The target is a C40 family peptidase from Bacillota, with the sequence: MGVPYVWGGTAPDGWDCSGYTQYVMKENGITIPRTAVEQYNTGTAVNKTDLKAGDLVFFTTYKPGASHVGFYMGDGKFIHASSAAKEVTINSLSEDYYTQHYIGARRYIQ

The starting binder is a nanobody (VHH) of 113 residues, with the sequence: QVQLVESGGGLVQPGRSLRLSCAASGYILFIAFTAWYRQAPGKQRELVASINLYDITTYADSVKGRFTISRDNGKNTVYLQMNSLKPEDTAVYYCNVRRDEYWGQGTQVTVSS

Predicted complex (target, then binder):
Amino acid sequence: MGVPYVWGGTAPDGWDCSGYTQYVMKENGITIPRTAVEQYNTGTAVNKTDLKAGDLVFFTTYKPGASHVGFYMGDGKFIHASSAAKEVTINSLSEDYYTQHYIGARRYIQ
Amino acid sequence: QVQLVESGGGLVQPGRSLRLSCAASGYILFIAFTAWYRQAPGKQRELVASINLYDITTYADSVKGRFTISRDNGKNTVYLQMNSLKPEDTAVYYCNVRRDEYWGQGTQVTVSS
């Protein structure tokens, strides 16, 4: 059994990827929508070449459209909550899976 | 558990520079509001600089233009570049994450003519 991961002072049990992004944004004073689809539709679009740390990166996974989201960290990496793994983890945008499933990025400033 | 380790302090002459580092383990600094505080002997701890996940920064008026806070997410480290140091900058400098929740041990900066 692994030690429960505590990030940003804990994400409550049961949060999915977009609940994690909403929580992190709230801790930084920024209100964003609850679902990945709404987060994708509300933020300012950012080209992959213009990514900056704090941008939300979106993927198509188990259903069409924006079904997964994380935070770009710089250096081609992003942090995200995996509900399947029940963990917050860091992956690279260059991994085959995430390269193939990437759909865009959004920036929330303020 | 979460650990914050400050380093880079020392004794320097006025006008010189120092770069402080705050390395974190057990916590990803990128997602948190992170700040440097300082406390001189007999004085209250004061905020020096802060940075959020978008690299939006704030500075105390007394350090604006001389100090720069920055972050290296790959190293999970936050820095404070201190230029044009003055004797009144003498203090123990602390790294703080999530305001009051996590603190480092502090690193001494002494600016003496």
């Amino acid at each position: 059994m692994g030690v429960p991961y505590v990030w940003g002072g804990t994400a409550p049990d049961g949060w999915d990827c977009s609940g994690y992004t909403q929580y992190v944004m709230k801790e930084n004073g920024i209100t964003i929508p609850r679902t990945a689809v709404e987060q994708y539709n509300t933020g300012t679009a950012v080209n992959k070449t213009d990514l900056k740390a704090g941008d939300l990166v979106f993927f198509t996974t188990y259903k069409p459209g924006a079904s997964h989201v994380g935070f770009y960290m710089g250096d081609g990496k992003f942090i995200h909550a995996s509900s399947a793994a029940k963990e917050v983890t860091i992956n690279s945008l260059s991994e085959d899976y995430y390269t193939q499933h990437y759909i865009g990025a959004r920036r929330y400033i303020q | 558990q979460v650990q914050l380790v400050e380093s880079g302090g020392g004794l320097v002459q006025p006008g010189r520079s120092l770069r402080l580092s705050c390395a974190a383990s057990g916590y990803i600094l990128f997602i948190a509001f992170t700040a440097w505080y300082r406390q001189a002997p007999g004085k209250q701890r004061e905020l020096v600089a802060s940075i959020n996940l978008y690299d939006i920064t704030t500075y105390a008026d007394s350090v604006k233009g001389r100090f720069t806070i920055s972050r290296d997410n790959g190293k999970n480290t936050v820095y404070l570049q201190m230029n044009s140091l003055k004797p009144e900058d003498t203090a123990v400098y602390y790294c703080n994450v999530r305001r009051d929740e996590y603190w480092g041990q502090g690193t001494q900066v002494t600016v003496s003519s």

Residues are numbered sequentially along each chain, not by an antibody scheme. The site spans a target helix bearing Val24, Met25 and Asn28, strands bearing Gly54, Phe71, Met73 and Ile79, and the loop residues Trp7, Ile30 and Ala53. Every structure and binding outcome described here is computed rather than measured.

In the starting binder's CDR1, Tyr27 rests on target Trp7, Ile28 on target Ile79, and Phe30 on target Ala53, Met73 and Ile79. Binder Ile31 lies against target Trp7, Val24 and Ile79, and its backbone hydrogen-bonds to target Asn28. In CDR2, Leu53 meets target Asn28 and Phe71, while Tyr54 covers target Met25, Ile30 and Gly54. Each round mutates the best design so far, called the template.

In the starting binder, Y54L is predicted to boost binding. The leucine stays against target Ile30 and Gly54 but gives up the tyrosine's contact with target Met25. Meanwhile, binder Asn52 and the backbone of binder Phe33 gain hydrogen bonds to target Asn28. The smaller side chain may let the loops settle closer to the helix, and Y54L enters the template.

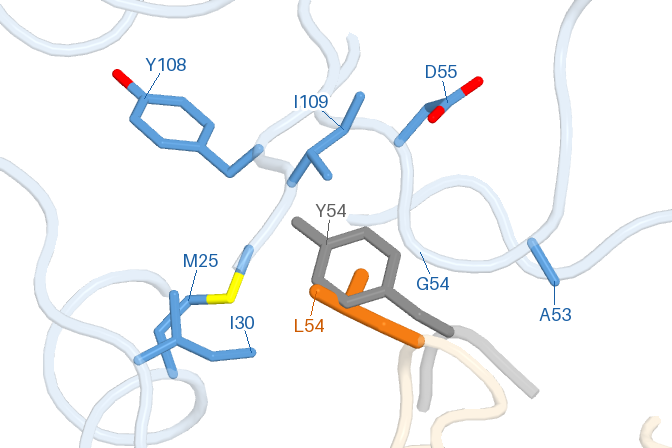
Y54L is shown near target Met25, Ile30 and Gly54, with the old side chain in gray, the new one in orange and target residues in blue. In every panel, a dashed line is a polar contact in that particular model; the description keeps to bonds found in a majority of the models.

The I31F mutant should bind the target far less avidly than the template. Binder Ile31 sits against target Val24 and Ile79, with its backbone bonded to target Asn28, whereas the mutant cannot be placed reliably. Phenylalanine is also hydrophobic, so the likely difficulty is the size and shape of its ring.

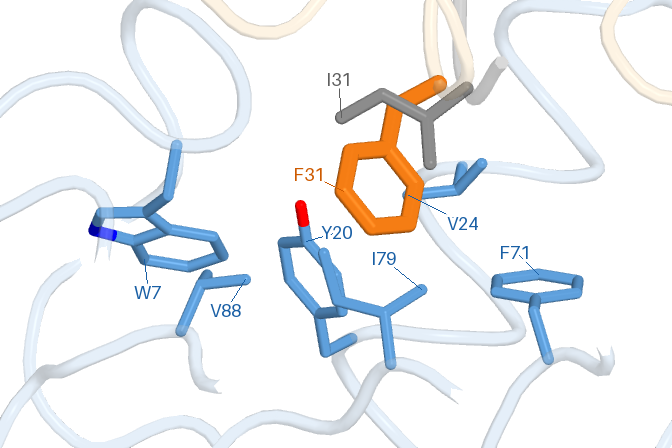
I31F is shown among target Trp7, Val24 and Ile79.

If the template is edited by A32L, it is expected to bind much less strongly. Binder Ala32 only grazes target Asn28, and with leucine no dependable complex emerges. A residue with so little contact may still need to be small, because the loop has little room around it.

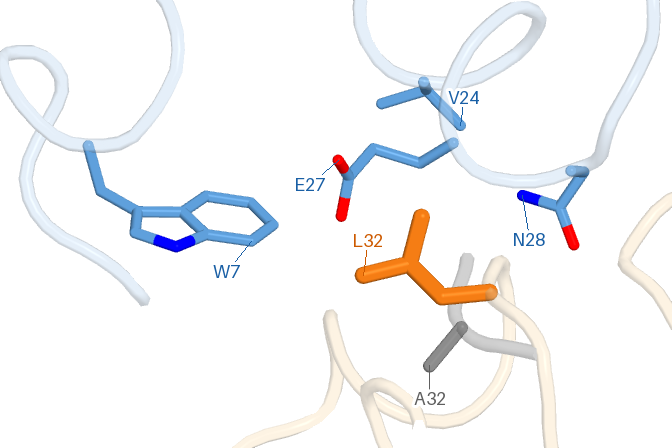
A32L is laid onto the template's pose beside target Glu27 and Asn28.

N52M is computed to be highly unfavorable for binding. Binder Asn52 in CDR2 lies against target Asn28 and hydrogen-bonds to its backbone. The mutant's position is uncertain, but methionine has no amide with which to keep that bond, which plausibly accounts for the loss.

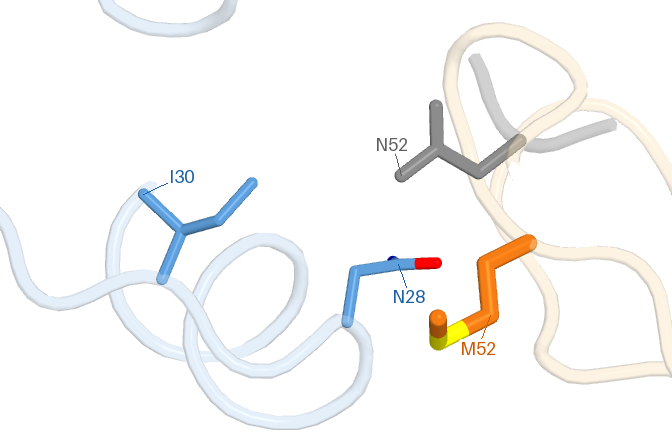
N52M appears next to target Asn28 and Ile30.

In this binder, I31N sharply reduces predicted binding. The isoleucine's contacts with target Val24 and Ile79 give way to a model with no trustworthy arrangement. Asparagine is similar in size but polar, and burying its amide against these aliphatic side chains would probably strip away water with little in return.

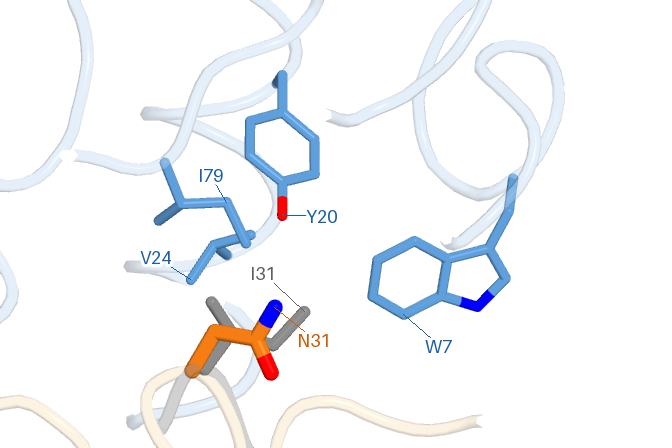
I31N is superimposed on the template's pose near target Val24 and Ile79.

The R98E mutant should bind far less avidly than the template. Binder Arg98 in CDR3 forms a salt bridge with target Glu27 and a hydrogen bond with target Tyr23. The mutant has no well-defined binding mode, most likely because reversing the charge turns an attraction to the helix into a repulsion.

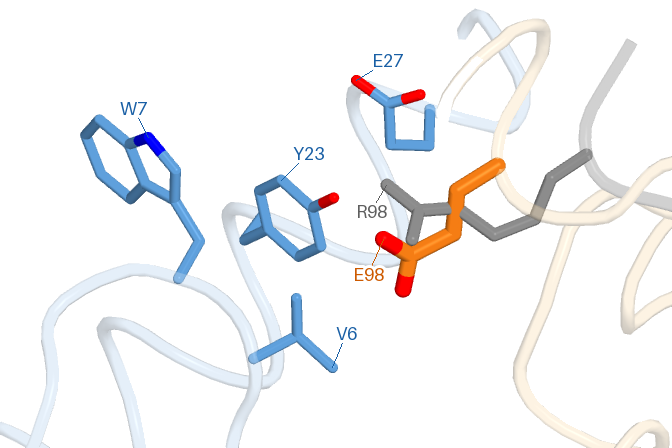
R98E is drawn with target Tyr23 and Glu27.

Edited by F30L, the binder is predicted to hold the target much less strongly. The ring of binder Phe30 spreads across target Ala53, Gly54, Phe71, Met73 and Ile79, while the leucine variant finds no convincing placement. Leucine keeps the nonpolar character but presumably cannot match the flat ring's fit to this patch.

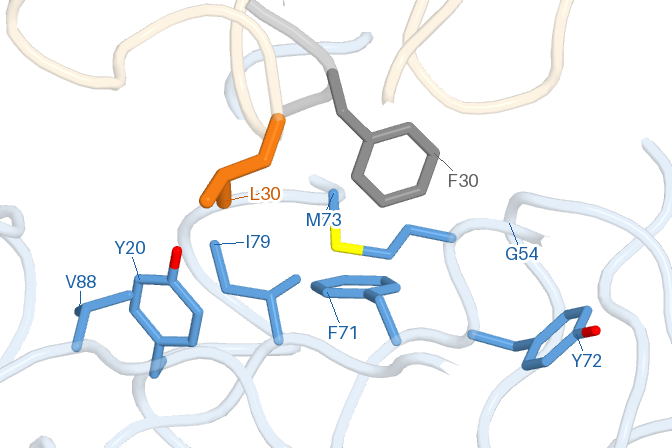
F30L is overlaid on the template's pose among target Phe71, Met73 and Ile79.

Y27W is modelled as strongly unfavorable for binding. In the template, binder Tyr27 makes only glancing contact with target Trp7, and the mutant cannot be located with confidence. The larger indole may be hard to accommodate, but the contacts do not explain so large a loss.

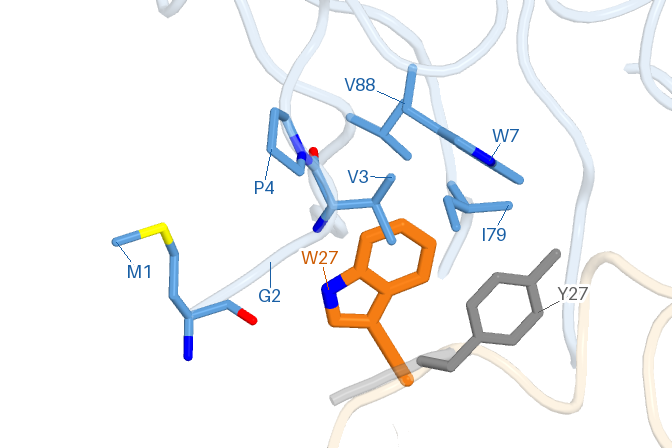
Y27W is laid onto the template's pose near target Pro4 and Trp7.

In this binder, I28L leaves predicted binding about the same. The side chain moves from target Ile79 to target Tyr5 and Met73, and the binder's framework residue Asn73 loses its hydrogen bond to the backbone of target Met73. Gains and losses appear to balance, and the template keeps isoleucine.

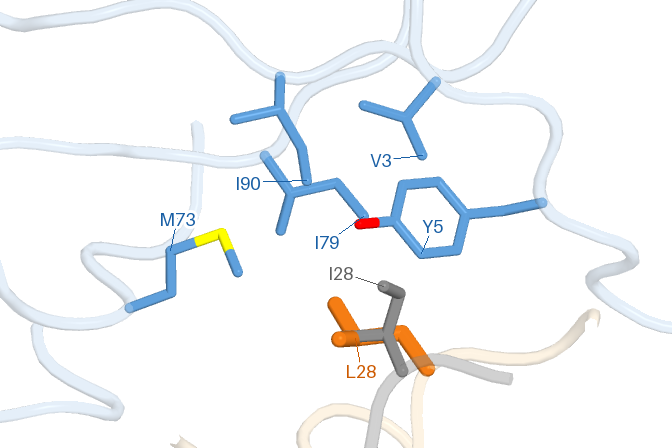
I28L is shown with target Tyr5, Met73 and Ile79.

The I28P mutant should bind less avidly than the template. Where binder Ile28 leans on target Ile79, the proline variant yields no reliable geometry. Proline has less reach than isoleucine or leucine, lacks a backbone NH and restricts the chain, any of which could unsettle this part of CDR1.

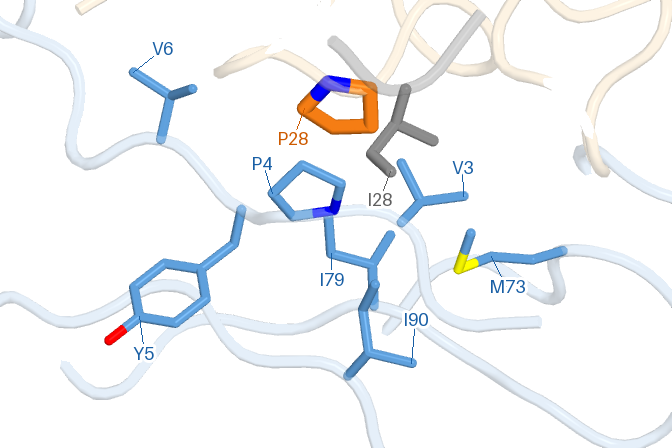
I28P appears near target Tyr5, Ile79 and Ile90.

If the template is edited by I56V, it is expected to bind about as strongly as before. Both residues at this CDR2 position touch target Gln110, which suggests that isoleucine's extra carbon contributes little. The mutation is not carried forward.

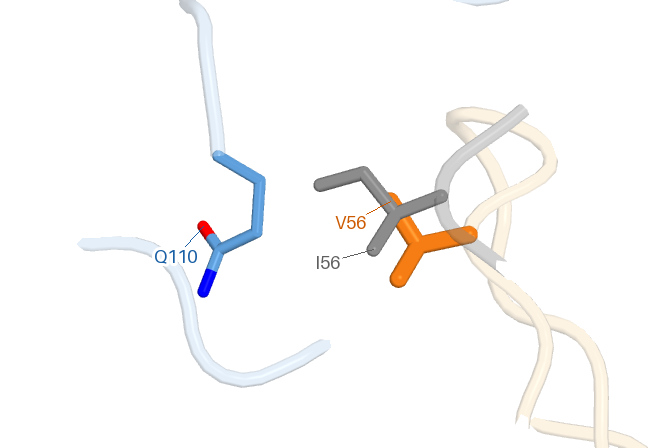
I56V is drawn beside target Gln110.

A32Q is predicted to be very unfavorable for binding. The light contact of binder Ala32 with target Asn28 is replaced by an uncertain complex. A polar side chain thus fares poorly here, as the nonpolar leucine does, pointing to bulk as the shared problem.

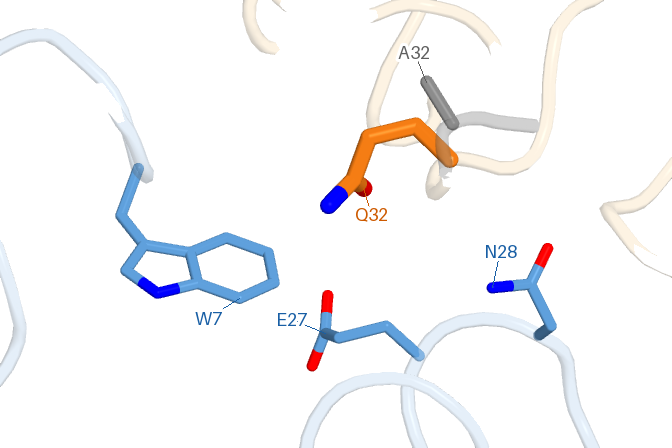
A32Q is shown alongside target Trp7, Glu27 and Asn28.

In this binder, I31Y greatly reduces computed binding. No credible arrangement replaces the fit of binder Ile31 against target Val24 and Ile79. Tyrosine combines an aromatic ring with a polar group, so the result agrees with those for phenylalanine and asparagine in suggesting a preference for a compact aliphatic residue.

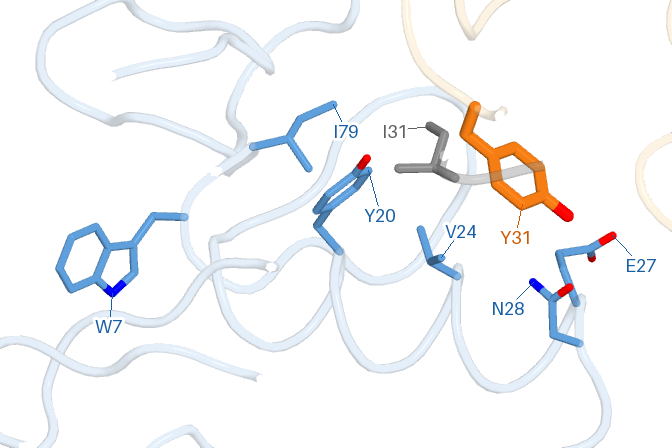
I31Y appears among target Tyr20, Val24 and Ile79.

The F30W mutant should bind much less avidly than the template. Tryptophan remains aromatic, yet the mutant has no secure placement on the patch around target Phe71, Met73 and Ile79 that binder Phe30 occupies. With both a smaller and a larger hydrophobic residue disfavored, this surface seems to select for shape.

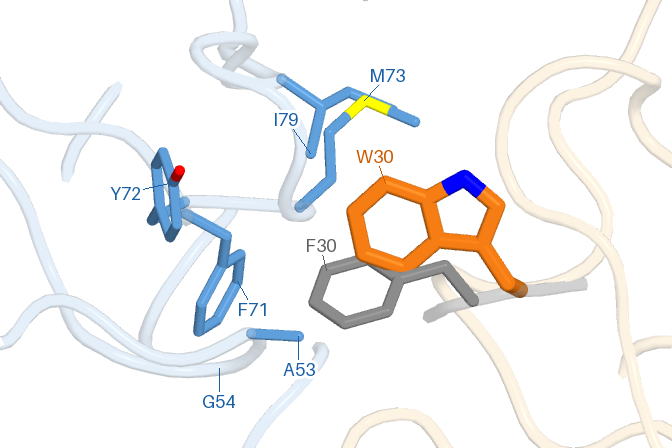
F30W is drawn with target Ala53, Phe71, Met73 and Ile79.

Edited by L53I, the binder is predicted to hold the target more strongly. Either residue lies against target Asn28 and Phe71 and makes a backbone hydrogen bond to that asparagine, so the contacts do not explain the gain. Branching at the beta carbon might steady CDR2 or refine the fit. L53I joins Y54L in the template.

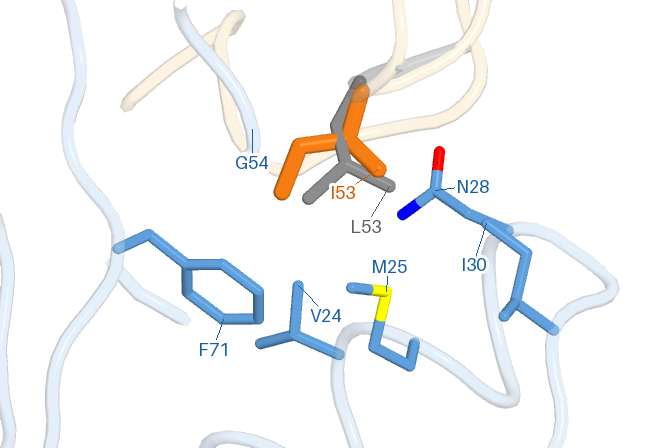
L53I is shown near target Asn28 and Phe71.

I28S is computed to be highly unfavorable for binding. In the updated template, binder Ile28 touches target Trp7, Ile79 and Ile90 and shares a backbone-to-backbone hydrogen bond with that tryptophan. The serine variant cannot be positioned reliably. Given the earlier tolerance of leucine, the position probably needs a sizeable nonpolar side chain.

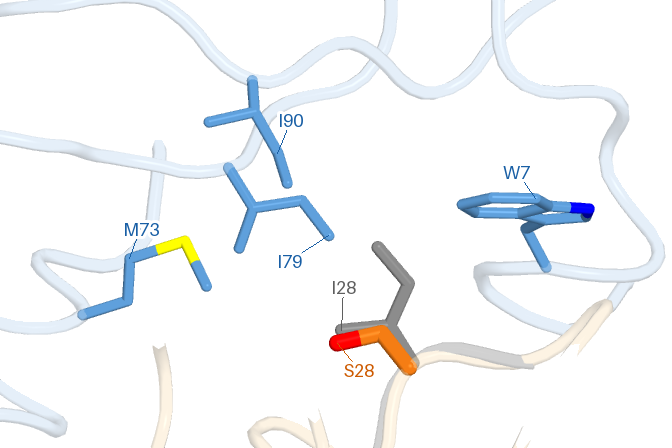
I28S is overlaid on the template's pose beside target Trp7, Ile79 and Ile90.

In this binder, F33P greatly boosts predicted binding. Binder Phe33 contributes a backbone hydrogen bond to target Asn28, whereas proline gives up that bond and sits directly against target Glu27 and Asn28. Its ring may both fit the helix surface and hold the end of CDR1 in a suitable conformation. F33P is added to the template.

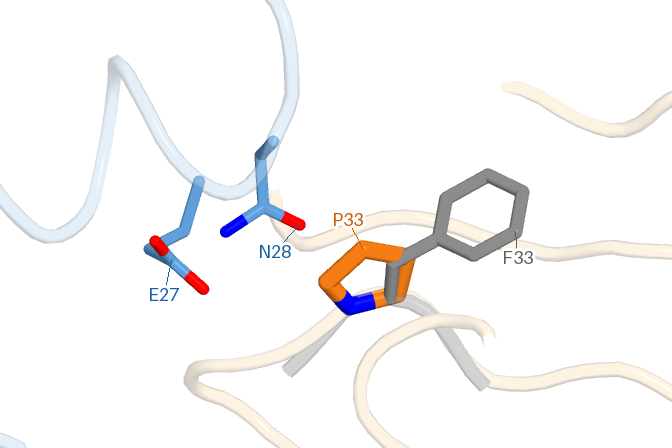
F33P appears beside target Glu27 and Asn28.

The I31F mutant, now made from the template carrying F33P/L53I/Y54L, should bind far less avidly than that template. This time the model can be interpreted. The phenylalanine keeps contact with target Val24 and Ile79 and the backbone bond to target Asn28, but exchanges target Trp7 for Tyr20 and Val88. Binder Phe30 also loses contact with target Gly54 and Tyr72, suggesting that the new ring makes room for itself at its neighbor's expense.

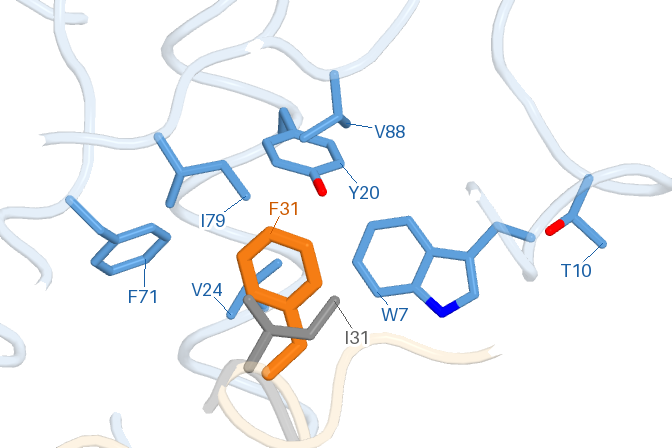
I31F is shown among target Trp7, Tyr20, Val24, Ile79 and Val88.

If the template is edited by R98D, it is expected to bind much less strongly. The arginine's salt bridge to target Glu27 and hydrogen bond to target Tyr23 disappear, and the aspartate places a negative charge close to that glutamate. Binder Tyr27 also parts from target Trp7. As with R98E, the likely cause is lost attraction compounded by repulsion.

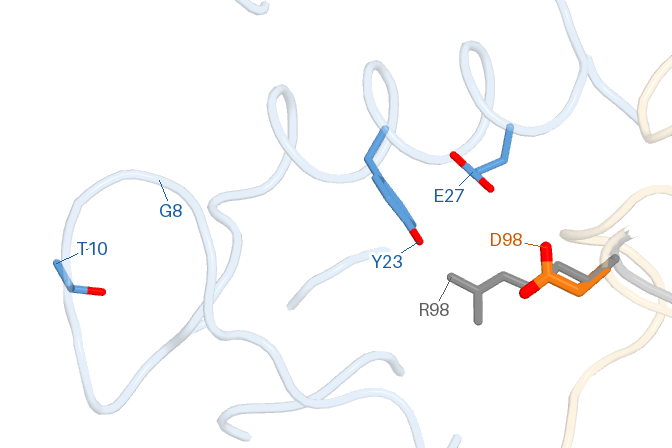
R98D is drawn near target Tyr23 and Glu27.

The best design overall is F33P/L53I/Y54L, which has a confidently modelled interface and is predicted to bind far better than the starting nanobody. Its sequence is: QVQLVESGGGLVQPGRSLRLSCAASGYILFIAPTAWYRQAPGKQRELVASINILDITTYADSVKGRFTISRDNGKNTVYLQMNSLKPEDTAVYYCNVRRDEYWGQGTQVTVSS

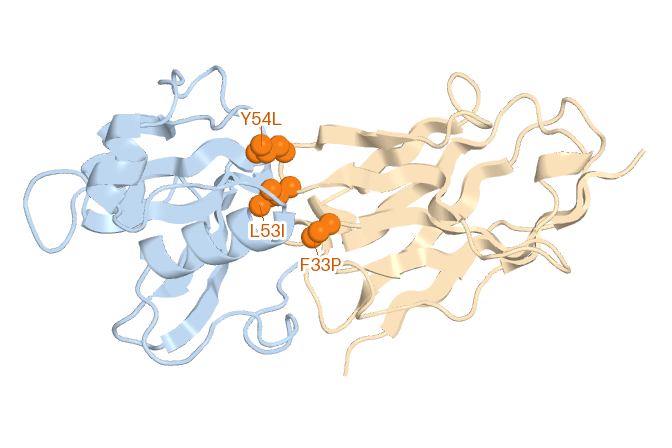
The whole final complex is shown with the target in pale blue, the binder in pale orange and the side chains of F33P/L53I/Y54L as orange spheres.

Against this target, the predictions favor a closely fitted hydrophobic CDR1. Binder position 30 is best served by phenylalanine, which covers the patch around target Phe71, Met73 and Ile79, and position 31 by isoleucine, set against target Trp7, Val24 and Ile79. Binder position 28 accepts isoleucine or leucine, while position 27 prefers tyrosine to tryptophan. Along the target helix, the models favor a small alanine at binder position 32 and proline at 33.

In CDR2 they favor Asn52 beside target Asn28, followed by the aliphatic Ile53 and Leu54, with either isoleucine or valine at position 56. In CDR3, Arg98 supplies a positive partner for target Glu27 and a hydrogen bond to target Tyr23. Binder Arg99 and Asn73 bond to the backbones of target Glu27 and Met73, respectively, although neither is tested by mutation.

The predictions argue against aromatic or polar residues at binder position 31, added bulk at 32, leucine or tryptophan at 30, serine or proline at 28, methionine at 52 and a negative charge at 98. None of the mutations carried forward enlarges a side chain, which suggests that this site rewards fit and loop geometry more than added hydrophobic bulk.